# Substitutions in a minibinder against an Actinoplanes Mce-associated membrane protein

The target is the Mce-associated membrane protein from Actinoplanes, or possibly one domain of it.

Target sequence: MRLSALLAVAVATLGGCAGTSAPPRPSLSSPAPAAAPAPVVENTGTAWPAIVGSLISYGQWLLGDPTPALADVITEPGCAGHDALTDELRSLVSTDAMVRTSPATVTSVSGSAVSRDRAVVEATVSRAAEPVVVKGHSSLSPSAKTIWLEDRAELPATVLTMTLVRSNDRWRFCEIVDKAGDPDGEAITRAL

Starting minibinder: MISEENMKKVSLYFALKLRKKGVKESLVKEFLREAYRIWGNLGLDAPDQVKEVRKLIEEFLKQ

Folding the sequences together gives this model.
């Protein structure tokens, strides 16, 4: 019976152990640096430029390390912005994709609370076009290079109207609207 | 040639893009079949395979 020899070979060589005992070849084309820690979110008080900038920075970090459960850090559940961000993050996770973000530029921030728990803030946001890539790399593949899927379109300097809601003393995006360009659309994934 | 695992990820990414744009499922399945043919092409390396799939998706987005 030849089955014993086949089983011994398969058991001895199948696991990831084979790759770990030899010095690993550095992935020359691996773009995956060590995972960056989550940015601190500064979303209390009424310093709208800092609040909006902090929420956007965290959202950009999420696109680069998609975790849909963390959408509620910067968006309010039940709001259109939360639905849109969650859907985008789920799409990235399900396709093992991520965005290589560049810091957005946020200027001309002005706003006011319209109630204790609701604020409307206008800001000018711009962002470069950014690659969408397959997350990580295949360490054993001849195509260990980053797989570029497409570019996210740039966001030219755009005035966005941001509705924020406060829960547990923390502001979160409820919706983001490009009133001049697309007044009926949710713009949060464009803004990030 | 990209790996089969990565081929599936690229195909799934663009199939989801088509579905979000409201493309009929019959056309999404046709896209997947054509993308598989591109990856079966013996003369293409991985960057060229992905480039051809990006060209293909543009045709299907015009639906």
């Amino acid at each position: 019976m030849r089955l014993s020899a086949l089983l011994a070979v398969a058991v001895a060589t199948l696991g990831g152990c084979a790759g770990t005992s030899a010095p690993p070849r550095p992935s020359l084309s691996s773009p995956a640096p060590a995972a960056a820690p989550a940015p601190v979110v500064e979303n209390t008080g009424t310093a709208w430029p800092a609040i909006v900038g902090s929420l956007i920075s965290y959202g950009q970090w999420l696109l680069g390390d998609p975790t849909p459960a963390l959408a509620d850090v910067i968006t309010e559940p039940g709001c259109a912005g939360h639905d849109a961000l969650t859907d985008e993050l789920r799409s990235l996770v399900s396709t093992d994709a991520m965005v290589r973000t560049s810091p957005a530029t946020v200027t001309s921030v002005s706003g006011s609370a319209v109630s204790r728990d609701r604020a409307v803030v206008e800001a000018t946001v711009s962002r470069a076009a950014e690659p969408v890539v397959v997350k990580g790399h295949s360490s054993l593949s001849p195509s260990a290079k980053t797989i570029w899927l497409e570019d996210r379109a740039e966001l030219p300097a755009t005035v966005l109207t941001m509705t924020l809601v406060r829960s547990n003393d923390r502001w979160r995006f409820c919706e983001i609207v490009d009133k001049a360009g697309d007044p009926d659309g949710e713009a949060i994934t464009r803004a990030l | 040639m990209i790996s089969e695992e990565n081929m599936k990820k690229v195909s799934l990414y663009f199939a989801l893009k088509l579905r979000k744009k409201g493309v009929k499922e019959s056309l999404v399945k046709e896209f997947l079949r054509e993308a598989y043919r591109i990856w079966g092409n013996l003369g293409l390396d991985a960057p060229d395979q992905v480039k051809e799939v990006r060209k293909l998706i543009e045709e299907f987005l015009k639906q």

Every structure and binding effect described here is computed and, however believable, has not been measured.

## Candidate 1: K17R

What happens when arginine replaces the lysine at position 17, in the binder's first helix?

Prediction: K17R is expected to hurt. K17 forms a salt bridge with target E150, whereas the variant cannot be placed reliably on the target. Arginine keeps the positive charge, so its longer reach or broader tip may be the difficulty. The starting design remains the running best.

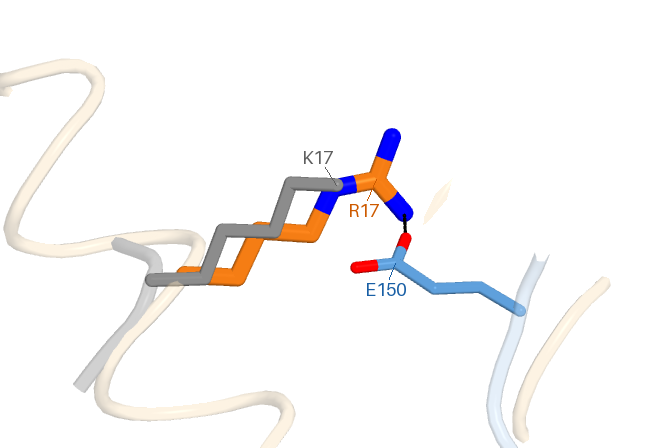
K17R beside target E150, with the old side chain in gray, the new one in orange and the target's residues in blue. In every panel, a dashed line is a polar contact in that particular model; the text goes by what most predictions agree on, which may be fewer bonds.

## Candidate 2: M7Q

How does the design fare with polar glutamine in place of M7, in the first helix?

Prediction: Predicted affinity is higher. Neither side chain holds a lasting contact with the target, but the binder repositions. Its I2 and V50 now rest against target I147, while its L16 leaves target T95. The benefit seems indirect, perhaps coming from this added hydrophobic contact. M7Q enters the running best.

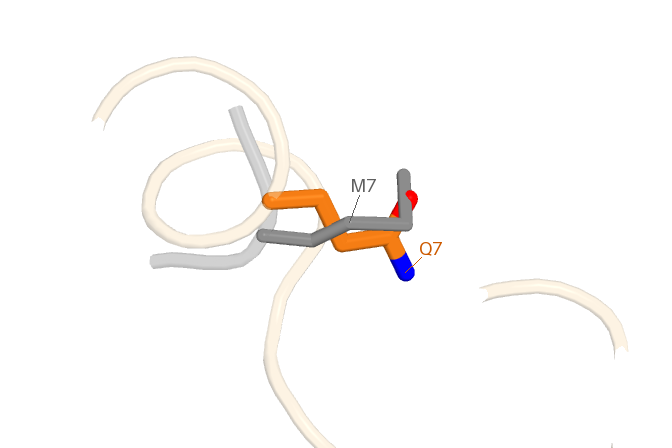
Close-up of M7Q, with no target residue near enough to draw.

## Candidate 3: R37K

What does exchanging one positive side chain for another do in the second helix?

Prediction: R37K leaves predicted affinity about level. Neither residue engages the target, and the charge is preserved. Binder Y13 loses touch with target A97, apparently at little cost. The running best keeps R37.

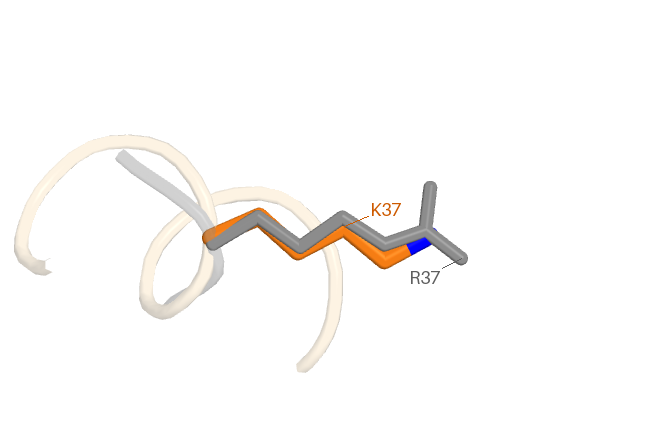
The R37K site, too far from the target for any of its residues to appear.

## Candidate 4: L32Y

What follows from putting tyrosine at L32, also in the second helix?

Prediction: This candidate is expected to be a much weaker binder. L32 has no regular contact with the target, yet with tyrosine no dependable complex emerges. A bulky ring with a polar tip may disturb the way the binder's own helices fit together. L32 stays.

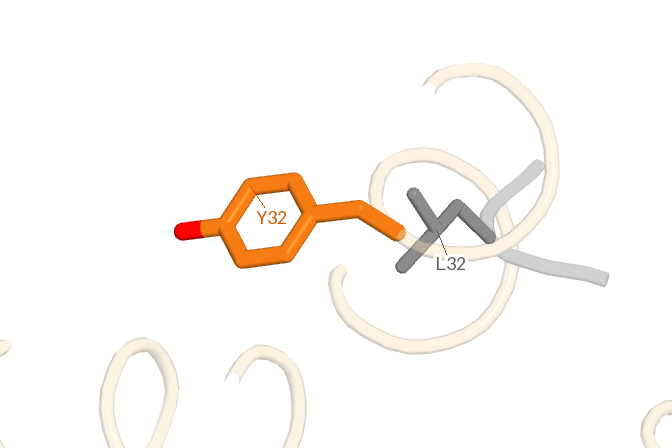
Close-up of L32Y, with no target residue in range.

## Candidate 5: K17R

How does arginine at position 17 compare with lysine in a binder that carries M7Q?

Prediction: The calculation disfavors K17R here too. This time arginine lies against target E150 and forms the salt bridge, just as lysine does, so the contacts do not explain the loss. Both comparisons suggest that positive charge alone is not enough at this site. The running best retains K17.

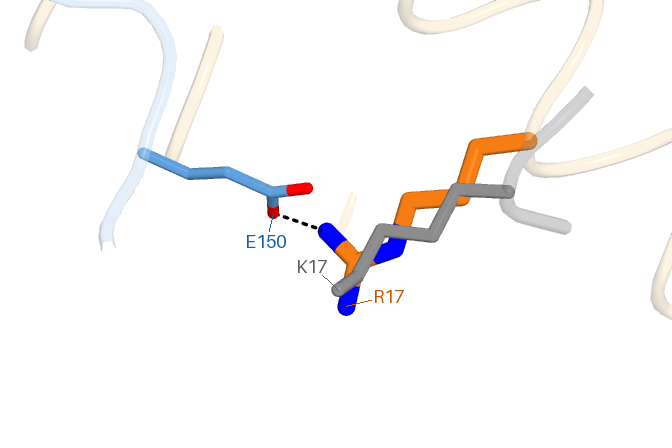
K17R shown with target E150.

## Candidate 6: F14Y

What is the effect of adding a hydroxyl to the ring of F14, in the first helix?

Prediction: F14Y is predicted to diminish binding. Like phenylalanine, tyrosine lies against target L149, and it adds a hydrogen bond to that residue's backbone. However, binder R54 loses both its packing against target W148 and its hydrogen bond to the W148 backbone. The new bond may come at the expense of a more useful interaction nearby. F14 is kept.

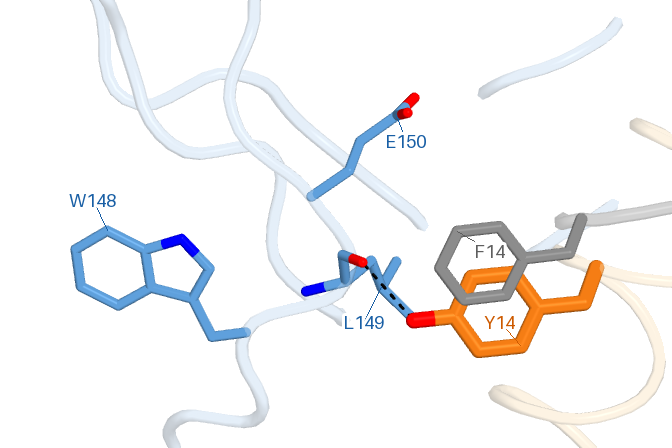
F14Y alongside target W148, L149 and E150.

## Candidate 7: K8G

What comes of removing the side chain of K8, in the first helix?

Prediction: K8G is expected to help. Neither residue contacts the target consistently, but the binder settles differently. Its E5 gains a hydrogen bond to target S138 and touches target L140, and its N6 gains a hydrogen bond to the backbone of target G136. Binder Y13 gives up target A97.

Glycine usually destabilizes a helix, but here its small size or flexibility may let the helix approach this target loop. K8G joins M7Q in the running best.

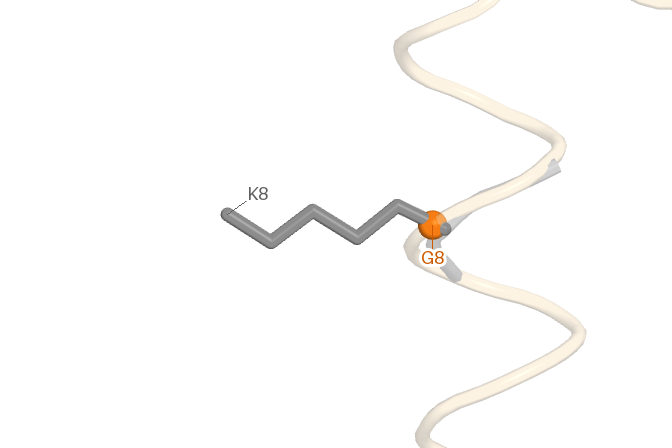
The K8G site, with no target residue close enough to show.

## Candidate 8: G40Q

How does the binder respond when G40, in the second helix, gains a glutamine side chain?

Prediction: Predicted affinity is far lower. G40 makes no persistent target contact, and the variant has no trustworthy placement. Glycine can fit where helices pass too closely for a side chain, so crowding within the binder is one possible cause. The running best keeps G40.

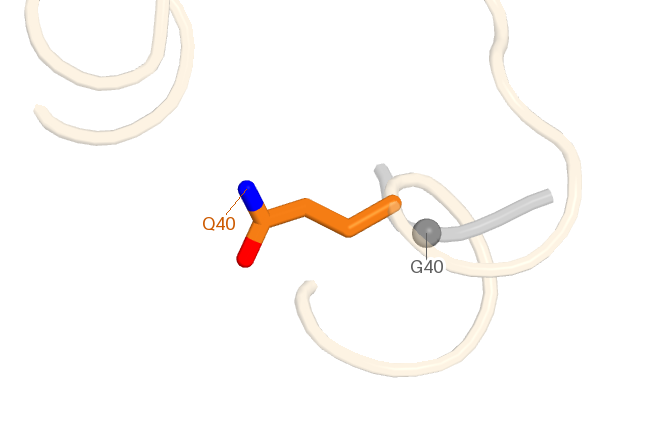
G40Q with the variant laid onto the earlier design's pose and no target residue nearby.

## Candidate 9: K55E

What does reversing the charge at K55, in the third helix, do?

Prediction: K55E is predicted to boost binding. Position 55 stays out of the interface, but neighboring binder R54 gains a hydrogen bond to the backbone of target L149 and a contact with target E150. Binder E5 lets go of target L140. Exchanging an adjacent positive charge for a negative one may help orient R54 toward the target strand. The running best now carries M7Q+K8G+K55E.

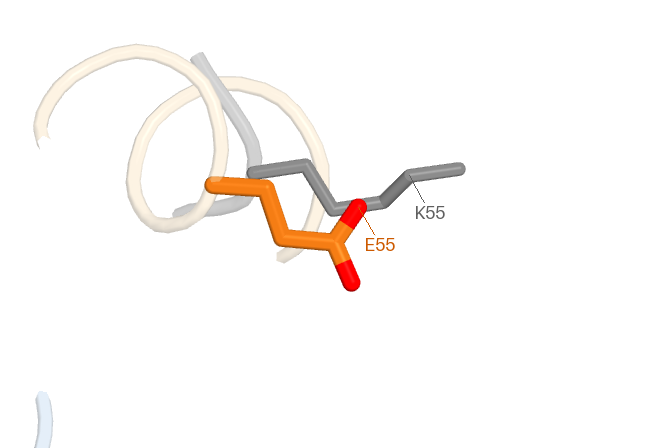
Close-up of K55E, with no target residue within drawing distance.

## Candidate 10: K9R

How does arginine perform in place of K9, in the first helix?

Prediction: K9R is strongly disfavored by the calculation. K9 lies against target T95, D96 and V134 and forms a salt bridge with D96. With arginine, the binder's position becomes uncertain. Lysine's slim chain and compact charged tip probably suit this spot better than a wide, flat guanidinium group. K9 remains.

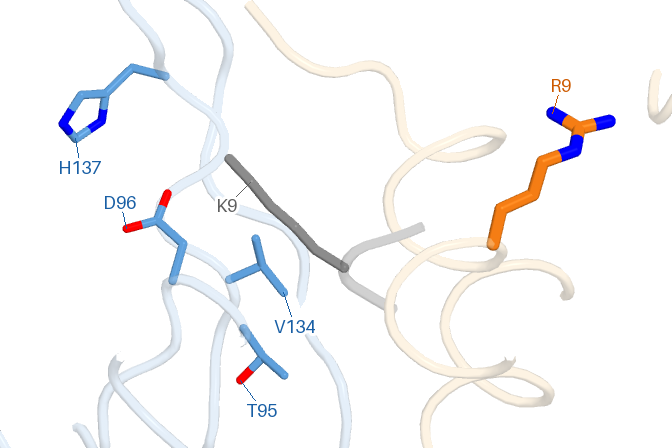
K9R with the variant laid onto the earlier design's pose, near target T95, D96, V134 and H137.

## Candidate 11: I57S

What happens when small, polar serine replaces hydrophobic I57 in the third helix?

Prediction: The result is expected to be a stronger binder. Neither residue has a stable target contact, and although the binder moves, no particular gain in contacts accounts for the improvement. A smaller side chain might let the helices settle differently. I57S is carried forward, making the running best M7Q+K8G+K55E+I57S.

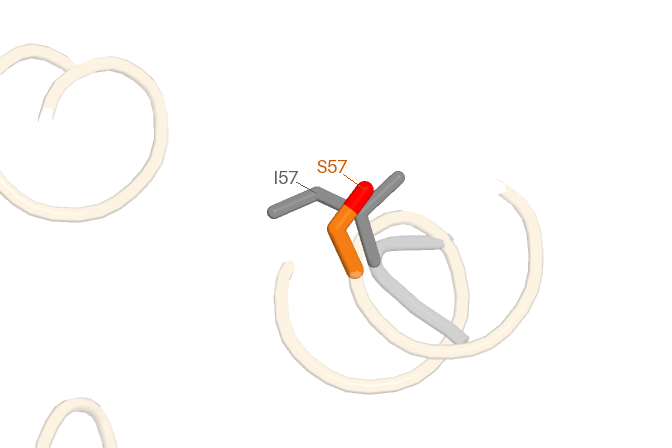
I57S with the old binder laid onto the new pose and no target residue close enough to draw.

## Candidate 12: D45S

What is the effect of removing the negative charge at D45, in a binder loop?

Prediction: D45S is expected to make little difference. The binder's placement changes, but neither aspartate nor serine engages the target. Both are short, polar residues common in loops, which may explain the tolerance. The running best is unchanged.

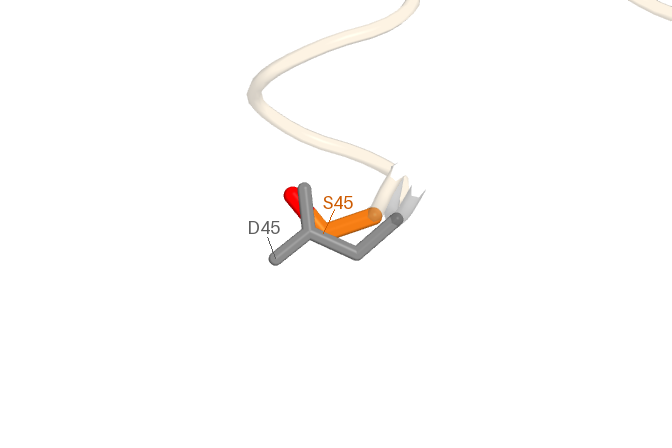
D45S with the old binder laid onto the new pose and no target residue in range.

## Candidate 13: L32Y

How does tyrosine at position 32 of the second helix fare alongside M7Q+K8G+K55E+I57S?

Prediction: L32Y is again predicted to diminish binding sharply. Like leucine, the tyrosine stays clear of the target, but the binder takes up a different position. Binder Q7, L12 and F14 pick up contacts with target L3, S94 and L7, respectively. Meanwhile, binder R54 loses target W148 and E150, along with its hydrogen bond to the L149 backbone.

The new contacts apparently cannot make up for that loss, and both L32Y results fit a disturbance within the binder's fold. L32 is retained.

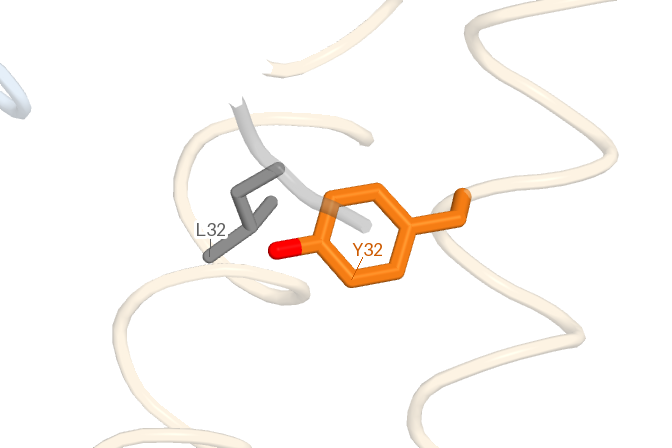
L32Y with the old binder laid onto the new pose and no target residue near enough to appear.

## Candidate 14: Y13I

What does isoleucine do in place of Y13, in the first helix?

Prediction: Y13I is expected to hurt badly. Y13 nestles against target T95, V132, L149 and E150 and forms a hydrogen bond with E150, while the variant yields no convincing complex. Isoleucine is hydrophobic but lacks both the broad ring and the hydroxyl, and this substitution cannot separate their contributions. Y13 stays.

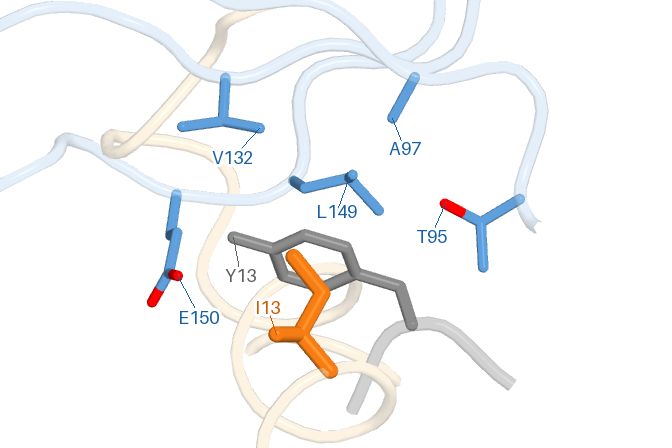
Y13I with the variant laid onto the earlier design's pose, among target T95, A97, V132, L149 and E150.

## Candidate 15: M1H

What follows from replacing M1, at the binder's amino terminus, with histidine?

Prediction: Affinity is computed to be much lower. M1 has no lasting hold on the target, yet the histidine variant cannot be positioned with any certainty. The contacts offer no explanation for so large an effect. The running best keeps M1.

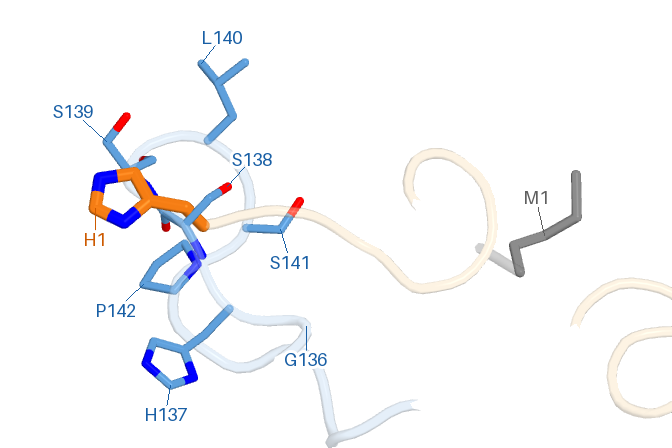
M1H with the variant laid onto the earlier design's pose, beside target residues G136 through P142.

## Candidate 16: L61A

How does trimming L61 to alanine, near the end of the third helix, affect the design?

Prediction: The calculation shows no clear preference. Neither side chain contacts the target consistently, and alanine suits a helix well, so the extra bulk of leucine seems dispensable here. L61A is not carried forward.

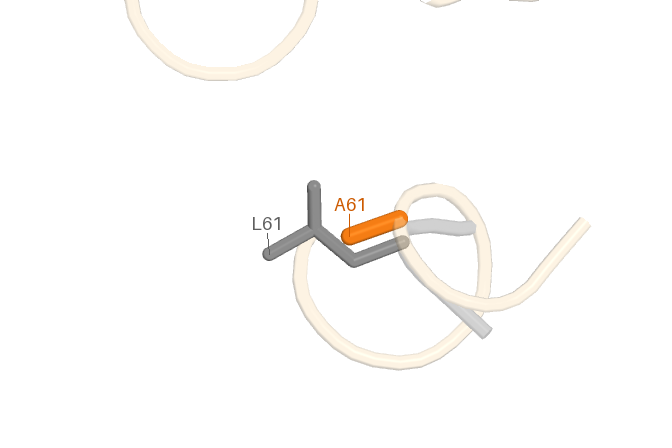
The L61A site, with no target residue close enough to show.

## The overall best: M7Q+K8G+K55E+I57S

Which design comes out ahead, and how does it compare with the start?

Prediction: The design from candidate 11 is expected to be a much stronger binder than the starting one, and its interface is modelled with confidence. None of its substitutions makes a lasting target contact itself, so their benefits appear to be indirect.

Final minibinder: MISEENQGKVSLYFALKLRKKGVKESLVKEFLREAYRIWGNLGLDAPDQVKEVRELSEEFLKQ

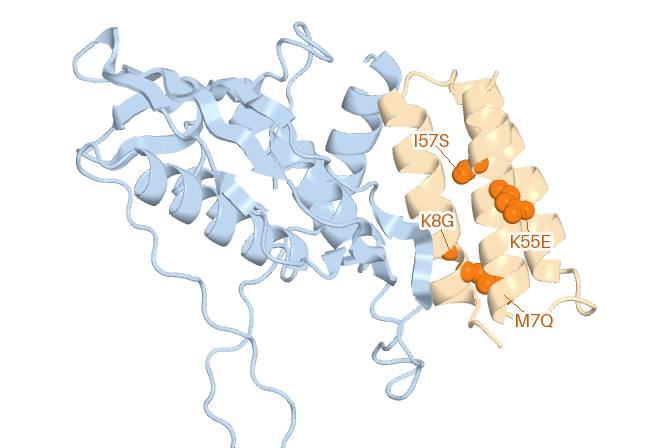
The whole final complex, with the target in pale blue, the binder in pale orange and the side chains that differ from the start as orange spheres.

## What does this target want from a binder?

The predictions favor a first helix that combines a hydrophobic center with well-placed lysines. Binder V10, Y13 and F14 cover target L149, with tyrosine preferred to isoleucine at 13, where it also hydrogen-bonds to target E150, and phenylalanine preferred to tyrosine at 14. Binder K9, K17 and K20 pair with target D96, E150 and E88, respectively. Lysine is favored over arginine at 9 and 17, while 20 is untested.

The surrounding positions are supported by their modelled contacts alone. Hydrophobic binder I2, L12 and L16 meet target I147, T95 and S91, respectively, and polar N6 bonds to the backbone of target G136. From the third helix, R54 lies along target W148 and E150 and bonds to the L149 backbone.

Away from these contacts, the calculations favor binder Q7, G8, E55 and S57 and tolerate R37K, D45S and L61A. They argue against tyrosine at 32, glutamine at 40 and histidine at 1, and against new contacts that come at the cost of R54's hold on the target strand.